Designing a minibinder against the Fe-S cluster assembly protein HesB

The target was HesB from Microbacteriaceae: MLTISENAATIIKGLVNQIELENDAGLRIGTKPDDAKGLGLAIAPAPNEGDQVVERDGSRVFLDPAAAPELTDKELDALIDGDTFRFSLRTRS

The starting binder was: DYFIVPARKYQFLVTIEYGGGDDDDDPDTPNIYVKPVGSEETHRMMRRLYRRLRKEDPKLLAPQ

Predicted starting complex, target first:
């Protein structure tokens, strides 16, 4: 099951709040519409039907059923890099 | 490889980069960059968020 780092949780909560989405909102990881091998990322007000929901400290990440199997051994981490959020999917040790 | 993601009245550019390996067995992790695009309102919103997070939790900043 994907895990969420402390930093990623803080950034996701901050982003959802700053955009003025409700507390049910989260970061959605899925496949791209035109490339099933590529990952996509969106900010969603709620999970899609069938999404896996992972929570940490009030942050939520929604996993597209097609993407979820590839993320079971990963951790979602995040940092602020200039004017950019940099999210990483790291293999857990 | 990039695409535009809307969220409420804001728009973000999402760029996905994999690390240095091209090998199918490579354990390199993808990096996913999210930054504001499309309007000054989105840029101002993100700048305020960045400033608040930096002040409240400076460990979030990428190392120089």
């Amino acid at each position: 099951m994907l895990t969420i780092s402390e930093n990623a949780a803080t950034i996701i909560k901050g982003l959802v709040n700053q955009i003025e989405l409700e507390n049910d909102a989260g970061l959605r990881i899925g496949t791209k519409p035109d490339d099933a091998k590529g990952l996509g990322l969106a900010i969603a007000p709620a999970p899609n039907e069938g999404d896996q929901v992972v929570e940490r400290d009030g942050s939520r990440v929604f996993l597209d059923p097609a993407a979820a199997p590839e993320l079971t051994d990963k951790e979602l981490d995040a940092l602020i890099d200039g004017d950019t959020f940099r999210f990483s999917l790291r293999t857990r040790s | 490889d990039y695409f535009i993601v809307p969220a409420r009245k804001y728009q973000f550019l999402v760029t996905i980069e994999y690390g240095g390996g091209d090998d199918d067995d490579d354990p390199d992790t993808p990096n996913i960059y999210v930054k504001p695009v499309g309007s000054e309102e989105t840029h101002r919103m993100m700048r305020r968020l960045y400033r608040r997070l930096r002040k409240e939790d400076p460990k979030l900043l990428a190392p120089q």

All structures and binding outcomes described here were predicted by computation, and none was measured.

1. The first candidate changed the binder's F to Y at position 12, I to V at 32, Y to F at 33 and L to Y at 60. It ranked far lower than its parent, the starting design, and was dropped. In the parent, F12 rested on target L15 and I43, I32 on target L41, Y33 on target T84 and R86, and L60 among target N7, T10, I11 and I80. Tyrosine may have been too bulky for that last site, but the complex could not be modelled reliably, and no single change could be blamed.

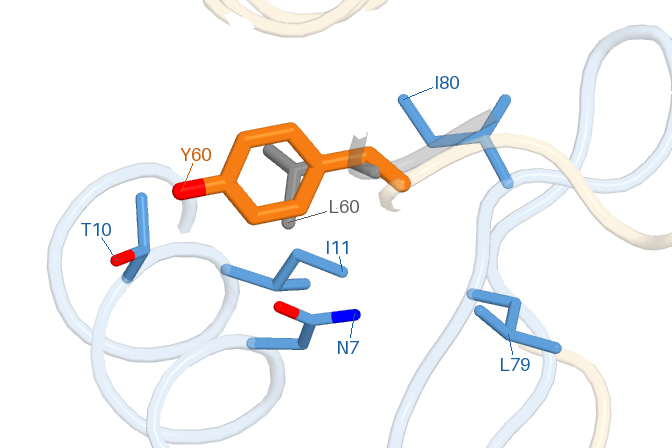
L to Y at position 60 near target N7, T10, I11 and I80, with the old side chain gray, the new one orange and target residues blue. Each close-up shows one of several predicted models, with close polar atoms joined by dashes; the discussion ignores those that don't recur across predictions.

2. Changing P to L at position 6, I to V at 32 and A to I at 62 put the candidate far behind in the prediction. The parent's loop residue A62 lay against target L79 and D81 and shared a backbone hydrogen bond with target I80. A branched side chain might have crowded this close approach, though no dependable structure emerged to check that.

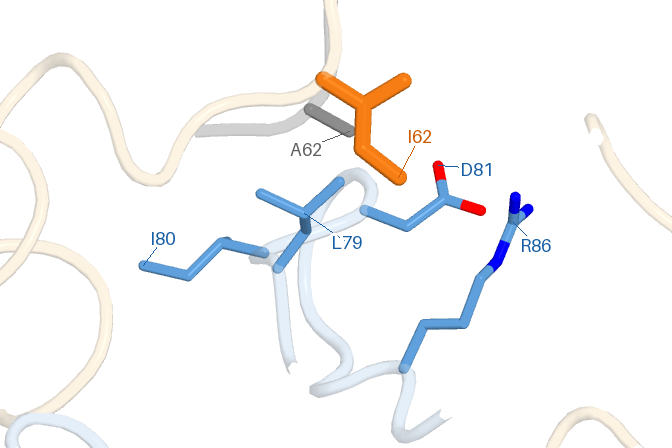
A to I at position 62 beside target L79, I80 and D81.

3. This candidate combined G to T at position 21, P to I at 30 and Y to Q at 50. It outperformed the starting design in silico and became the parent. In the third strand, I30 kept the packing and backbone hydrogen bond with target L89 and also reached target L39. In the helix, Q50 touched target D83 and F85 as well as I80, tyrosine's only partner. Loop position 21 made no lasting contact either way, so the broader packing at 30 and 50 seemed the likelier explanation.

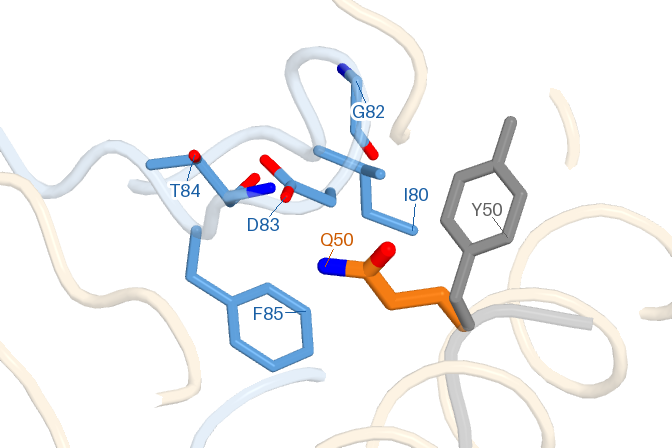
Y to Q at position 50 beside target I80, D83 and F85.

4. With R to Y at position 8, Y to F at 10 and D to H at 22, the candidate ranked about level with the parent, which was kept. Salt bridges from R8 to target E20 and from D22 to target R86 disappeared, while F10 leaned on target I19 as tyrosine had. These loop charges were perhaps dispensable, since exposed salt bridges compete with water.

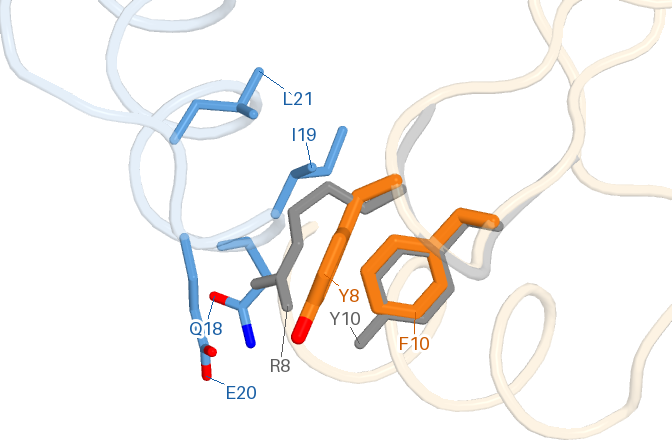
R to Y at position 8 and Y to F at 10 near target I19, E20 and L21.

5. A single change, Y to Q at position 18, gave a candidate expected to be a weaker binder. From the second strand, Y18 had formed a hydrogen bond to the backbone of target L39, whereas glutamine found no stable partner. The binder's F3 and V5 also lost their packing against target K32, G40 and A42. Tyrosine's reach and ring probably helped seat this part of the sheet.

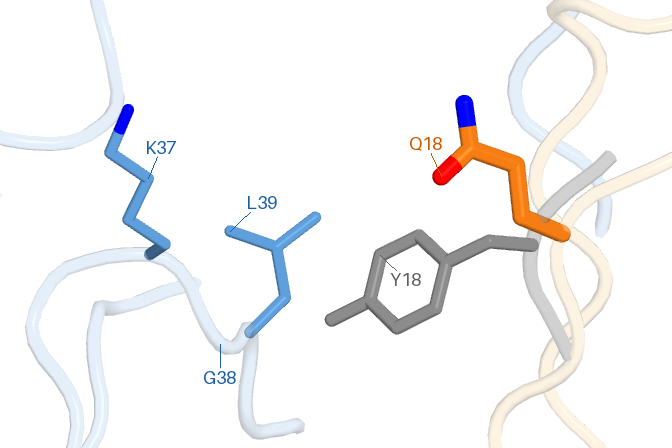
Y to Q at position 18 near target K37, G38 and L39.

6. The changes here were F to L at position 3, I to V at 32, K to D at 35 and M to F at 45. The candidate ranked much worse. V32 kept isoleucine's contacts, D35 hydrogen-bonded to target T84, and F45 spread over target L15, Q18 and I19. However, L3 left target K32 and G40, and the binder's V5 and R8 lost packing too. The new contacts apparently could not make up for a loosened first strand.

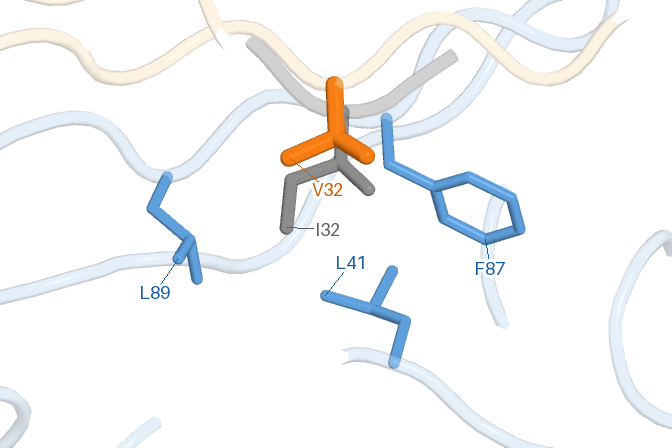
I to V at position 32 among target L41, F87 and L89.

7. F to L at position 3 came with Y to S at 33, P to I at 36 and Q to M at 50. This set underperformed badly in silico. It removed the rings lying on target K32 and G40 and on target T84 and R86, along with the amide beside target D83. Lost aromatic surface was a plausible cause, but the binder's placement was too uncertain to tell.

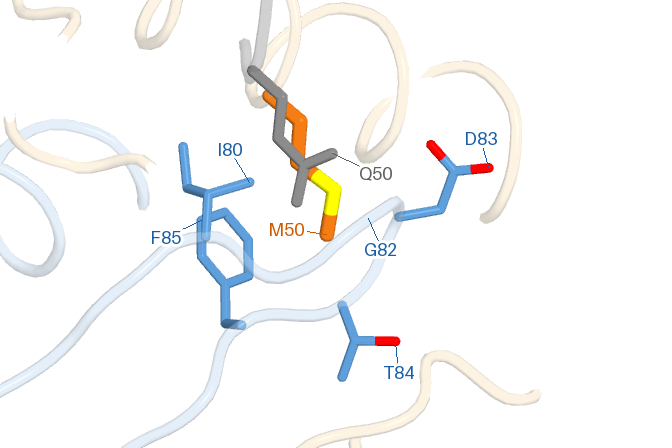
Q to M at position 50 near target I80, D83 and F85.

8. Changing Y to I at position 10, T to I at 29 and K to H at 59 produced a candidate that ranked lower. I29 gained packing against target S88 and R90, and position 59 remained peripheral. I10, however, no longer reached target I19, and the first strand's contacts shifted. Since phenylalanine had preserved that contact, position 10 may have needed a ring.

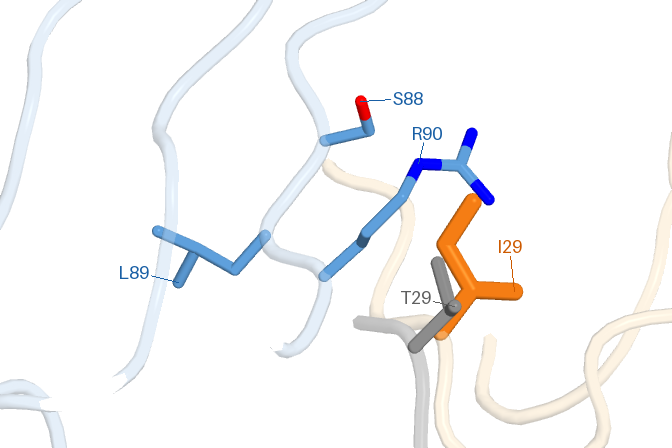
T to I at position 29 beside target S88, L89 and R90.

9. D to N at position 28 left the ranking essentially unchanged and was not carried forward. This loop residue lost its hydrogen bond to target T91 but kept the one from its backbone to target K74. Neither the charge nor the lost bond appeared to matter much.

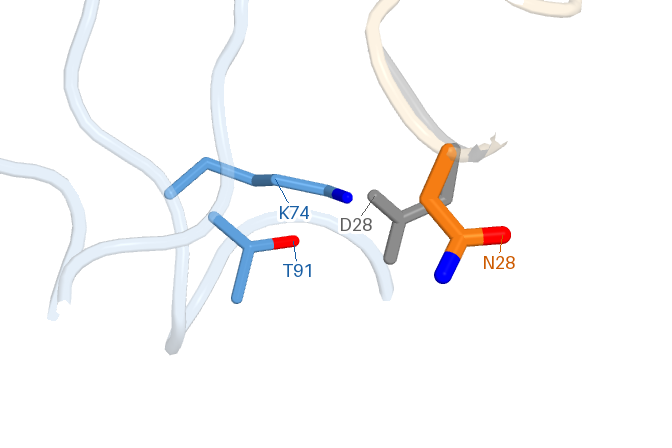
D to N at position 28 near target K74 and T91.

10. The next candidate carried D to N at position 22, K to Q at 59 and L to V at 60. It came out behind in the prediction. N22 gave up the salt bridge to target R86, while Q59 gained a backbone hydrogen bond to target N7 and V60 kept leucine's partners. The first strand also shifted, with V5 leaving target A42. Because candidate 4 had tolerated losing the same salt bridge, the cause remained unclear.

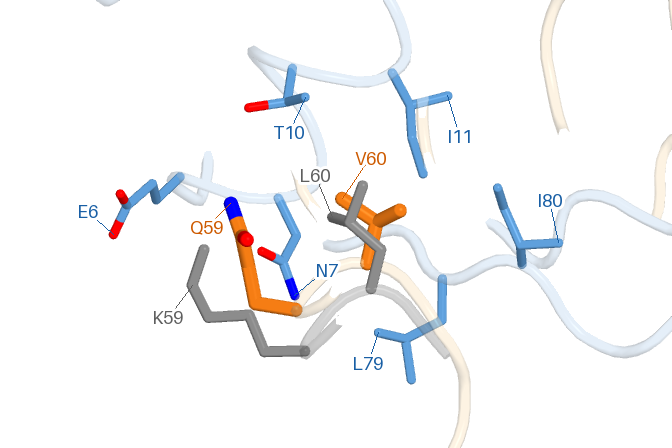
L to V at position 60 and K to Q at 59 near target N7, T10, I11 and I80.

11. On its own, I to R at position 32 ranked worse. Arginine kept the packing against target L41 and the backbone pairing with target F87, and added a hydrogen bond to the backbone of target L39. Meanwhile the binder's I16 and Y18 lost their hold on that leucine, and F12 left target I43. A long, charged side chain in this hydrophobic patch seemed to displace its neighbours.

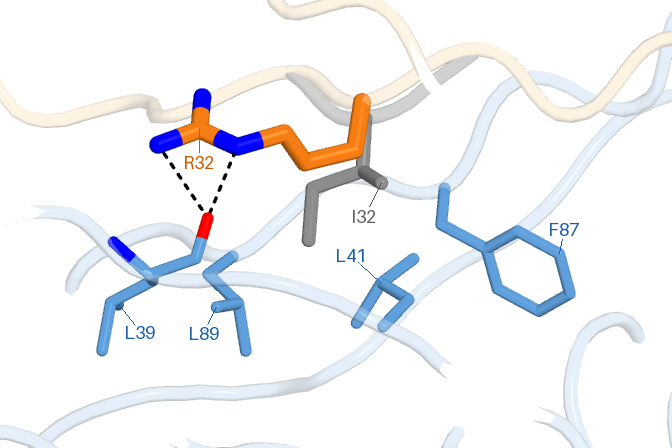
I to R at position 32 among target L39, L41, F87 and L89.

12. After F to K at position 12, I to S at 16 and R to Y at 54, the candidate was expected to be a far weaker binder. K12 lost phenylalanine's packing against target I19 and I43, and S16 traded contact with target L39 for a hydrogen bond to the backbone of target L41. Y54 only grazed target I80 and lacked arginine's bond to target G82. Making the second strand's hydrophobic face polar was probably costly.

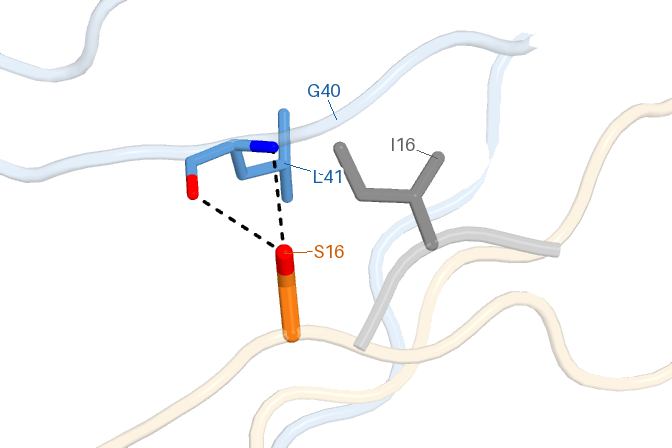
I to S at position 16 near target G40 and L41, with the old binder overlaid on the new pose.

13. K to A at position 35 came out ahead in the prediction, and this candidate became the parent. Alanine sat against target T84, as lysine had. Elsewhere Q50 gained a hydrogen bond to the backbone of that threonine, but so had several losing candidates. The contacts did not explain the gain, although shedding a long, flexible, charged side chain may have eased the third strand's fit.

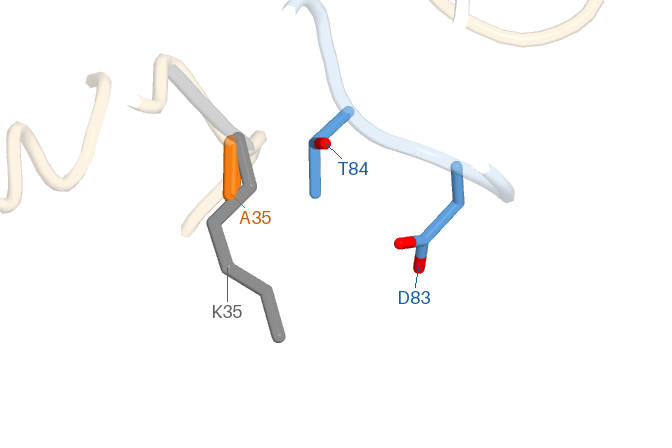
K to A at position 35 beside target D83 and T84.

14. The new parent received R to Y at position 8, N to M at 31 and Q to H at 50. The result underperformed in silico. Y8 lost arginine's hydrogen bond to the backbone of target I19, and M31 replaced a hydrogen bond to target S88 with packing. H50 bonded to the target backbone at G82 instead of T84. Together, these altered polar contacts may have outweighed the extra packing.

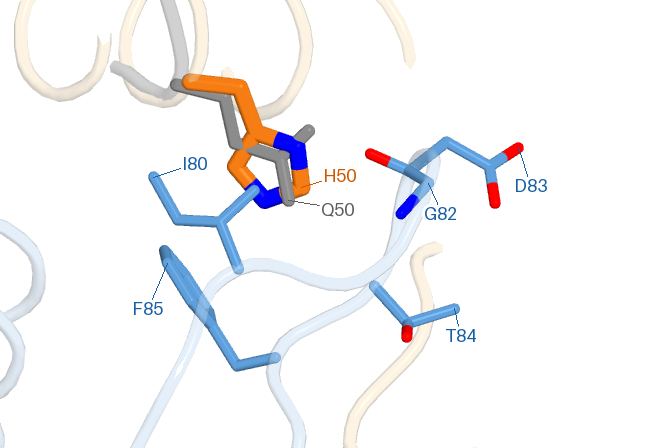
Q to H at position 50 near target I80, G82, T84 and F85.

15. A candidate with D to Y at position 1, Y to M at 18, V to Q at 34 and K to Y at 59 ranked far lower. No trustworthy complex was obtained. In the parent, D1 paired with target K32, Y18 bonded to target L39, and V34 lay on target F87 while pairing with the backbone of target F85. Replacing Y18 had already hurt once, and a polar amide against an aromatic ring may have added to the cost.

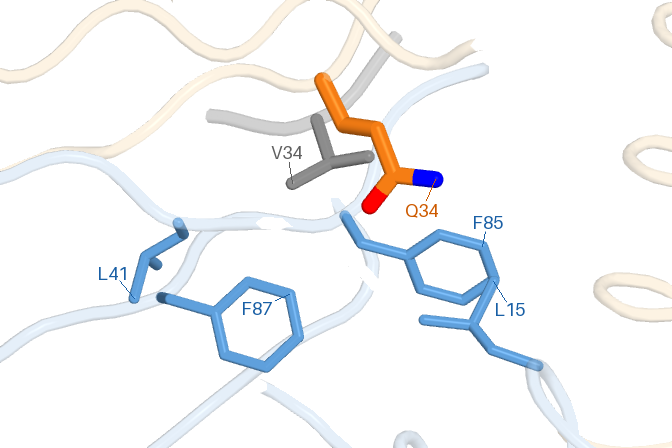
V to Q at position 34 among target L15, L41, F85 and F87.

16. The lone change L to H at position 49 left the candidate far behind in the prediction. From the binder's helix, leucine had nestled among target G14, L15, Q18 and F85, and with histidine the binder could not be placed reliably. A rigid, polar ring probably suited this largely nonpolar pocket poorly in both shape and chemistry.

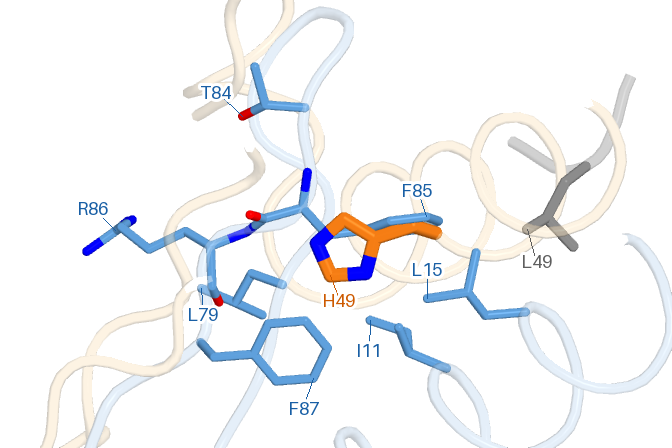
L to H at position 49, overlaid on the parent's pose, near target I11, L15, F85 and F87.

17. With D to P at position 22, the candidate performed about as well as the parent in silico and was not adopted. Aspartate had only brushed target R86, and proline made no persistent contact. The binder's T21 took up that arginine and D24 paired with target R90, while some sheet contacts lapsed. The loop seemed able to rearrange at little net cost.

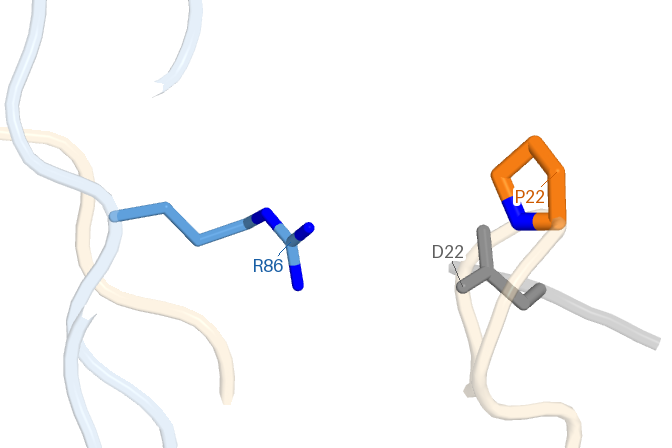
D to P at position 22 near target R86.

18. I to M at position 16, I to Y at 30 and N to Q at 31 together ranked worse. Y30 added a hydrogen bond to the backbone of target L39, but the binder's Y18 lost its own, and M16 hardly reached that leucine. Q31 also lost the bond to target S88. As in candidate 11, a larger residue near target L39 may have unsettled existing contacts.

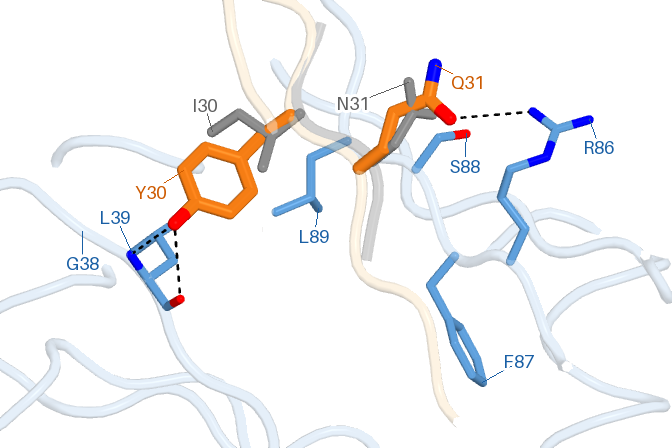
I to Y at position 30 and N to Q at 31 near target L39, S88 and L89.

19. This candidate changed Y to E at position 2, D to P at 22, D to P at 25 and R to K at 54. It ranked higher and replaced the parent. E2 and both prolines had no steady partner, and the salt bridge from D25 to target R90 was gone. K54 still touched target I80 but lost the bond to target G82. The contacts therefore did not explain the improvement, though the prolines may have stiffened the loop.

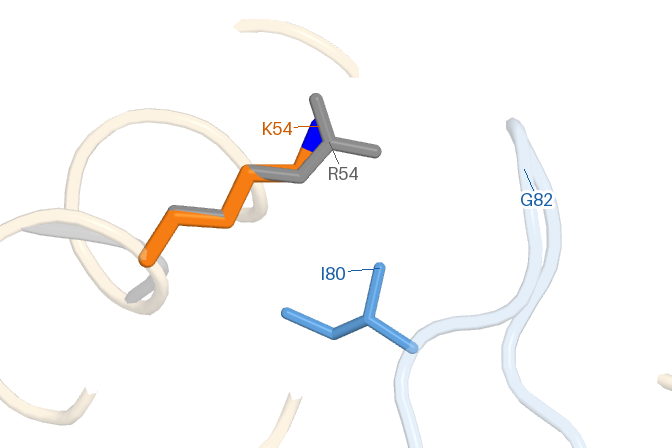
R to K at position 54 beside target I80 and G82.

The best design, which ranked far higher than the start, combined the changes from candidates 3, 13 and 19: DEFIVPARKYQFLVTIEYGGTPDDPDPDTINIYVAPVGSEETHRMMRRLQRRLKKEDPKLLAPQ

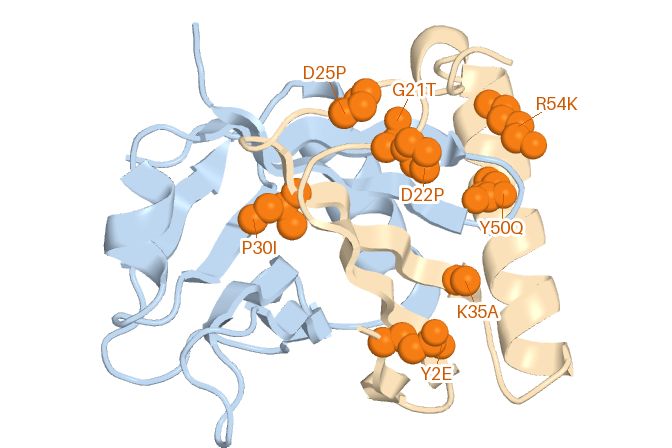
The whole final complex, with the target pale blue, the binder pale orange and side chains that differ from the start as orange spheres.

The predictions favored a binder whose third strand paired through its backbone at positions 30, 32 and 34 with target L89, F87 and F85, and whose tail paired at 60 and 62 with target I80. Around that framework they favored hydrophobic side chains: isoleucine at 16, 30 and 32 facing target L39 and L41, phenylalanine at 12, valine at 34 and leucine at 60. Single changes gave the clearest support for leucine at 49, tyrosine at 18, isoleucine over arginine at 32 and alanine over lysine at 35. Support for the other choices, including rings at 3 and 10 and glutamine at 50, came only from contacts and combined changes.

The predictions disfavored polar or charged residues on the hydrophobic face, and new contacts gained at the expense of those around target L39 or along the binder's first strand. Valine at 32 appeared only in candidates that fell far behind, though it was never tried alone. The acidic loop at binder positions 22 to 28 was the most forgiving region, while the packed faces of the sheet and helix fared best with close-fitting, mostly nonpolar side chains.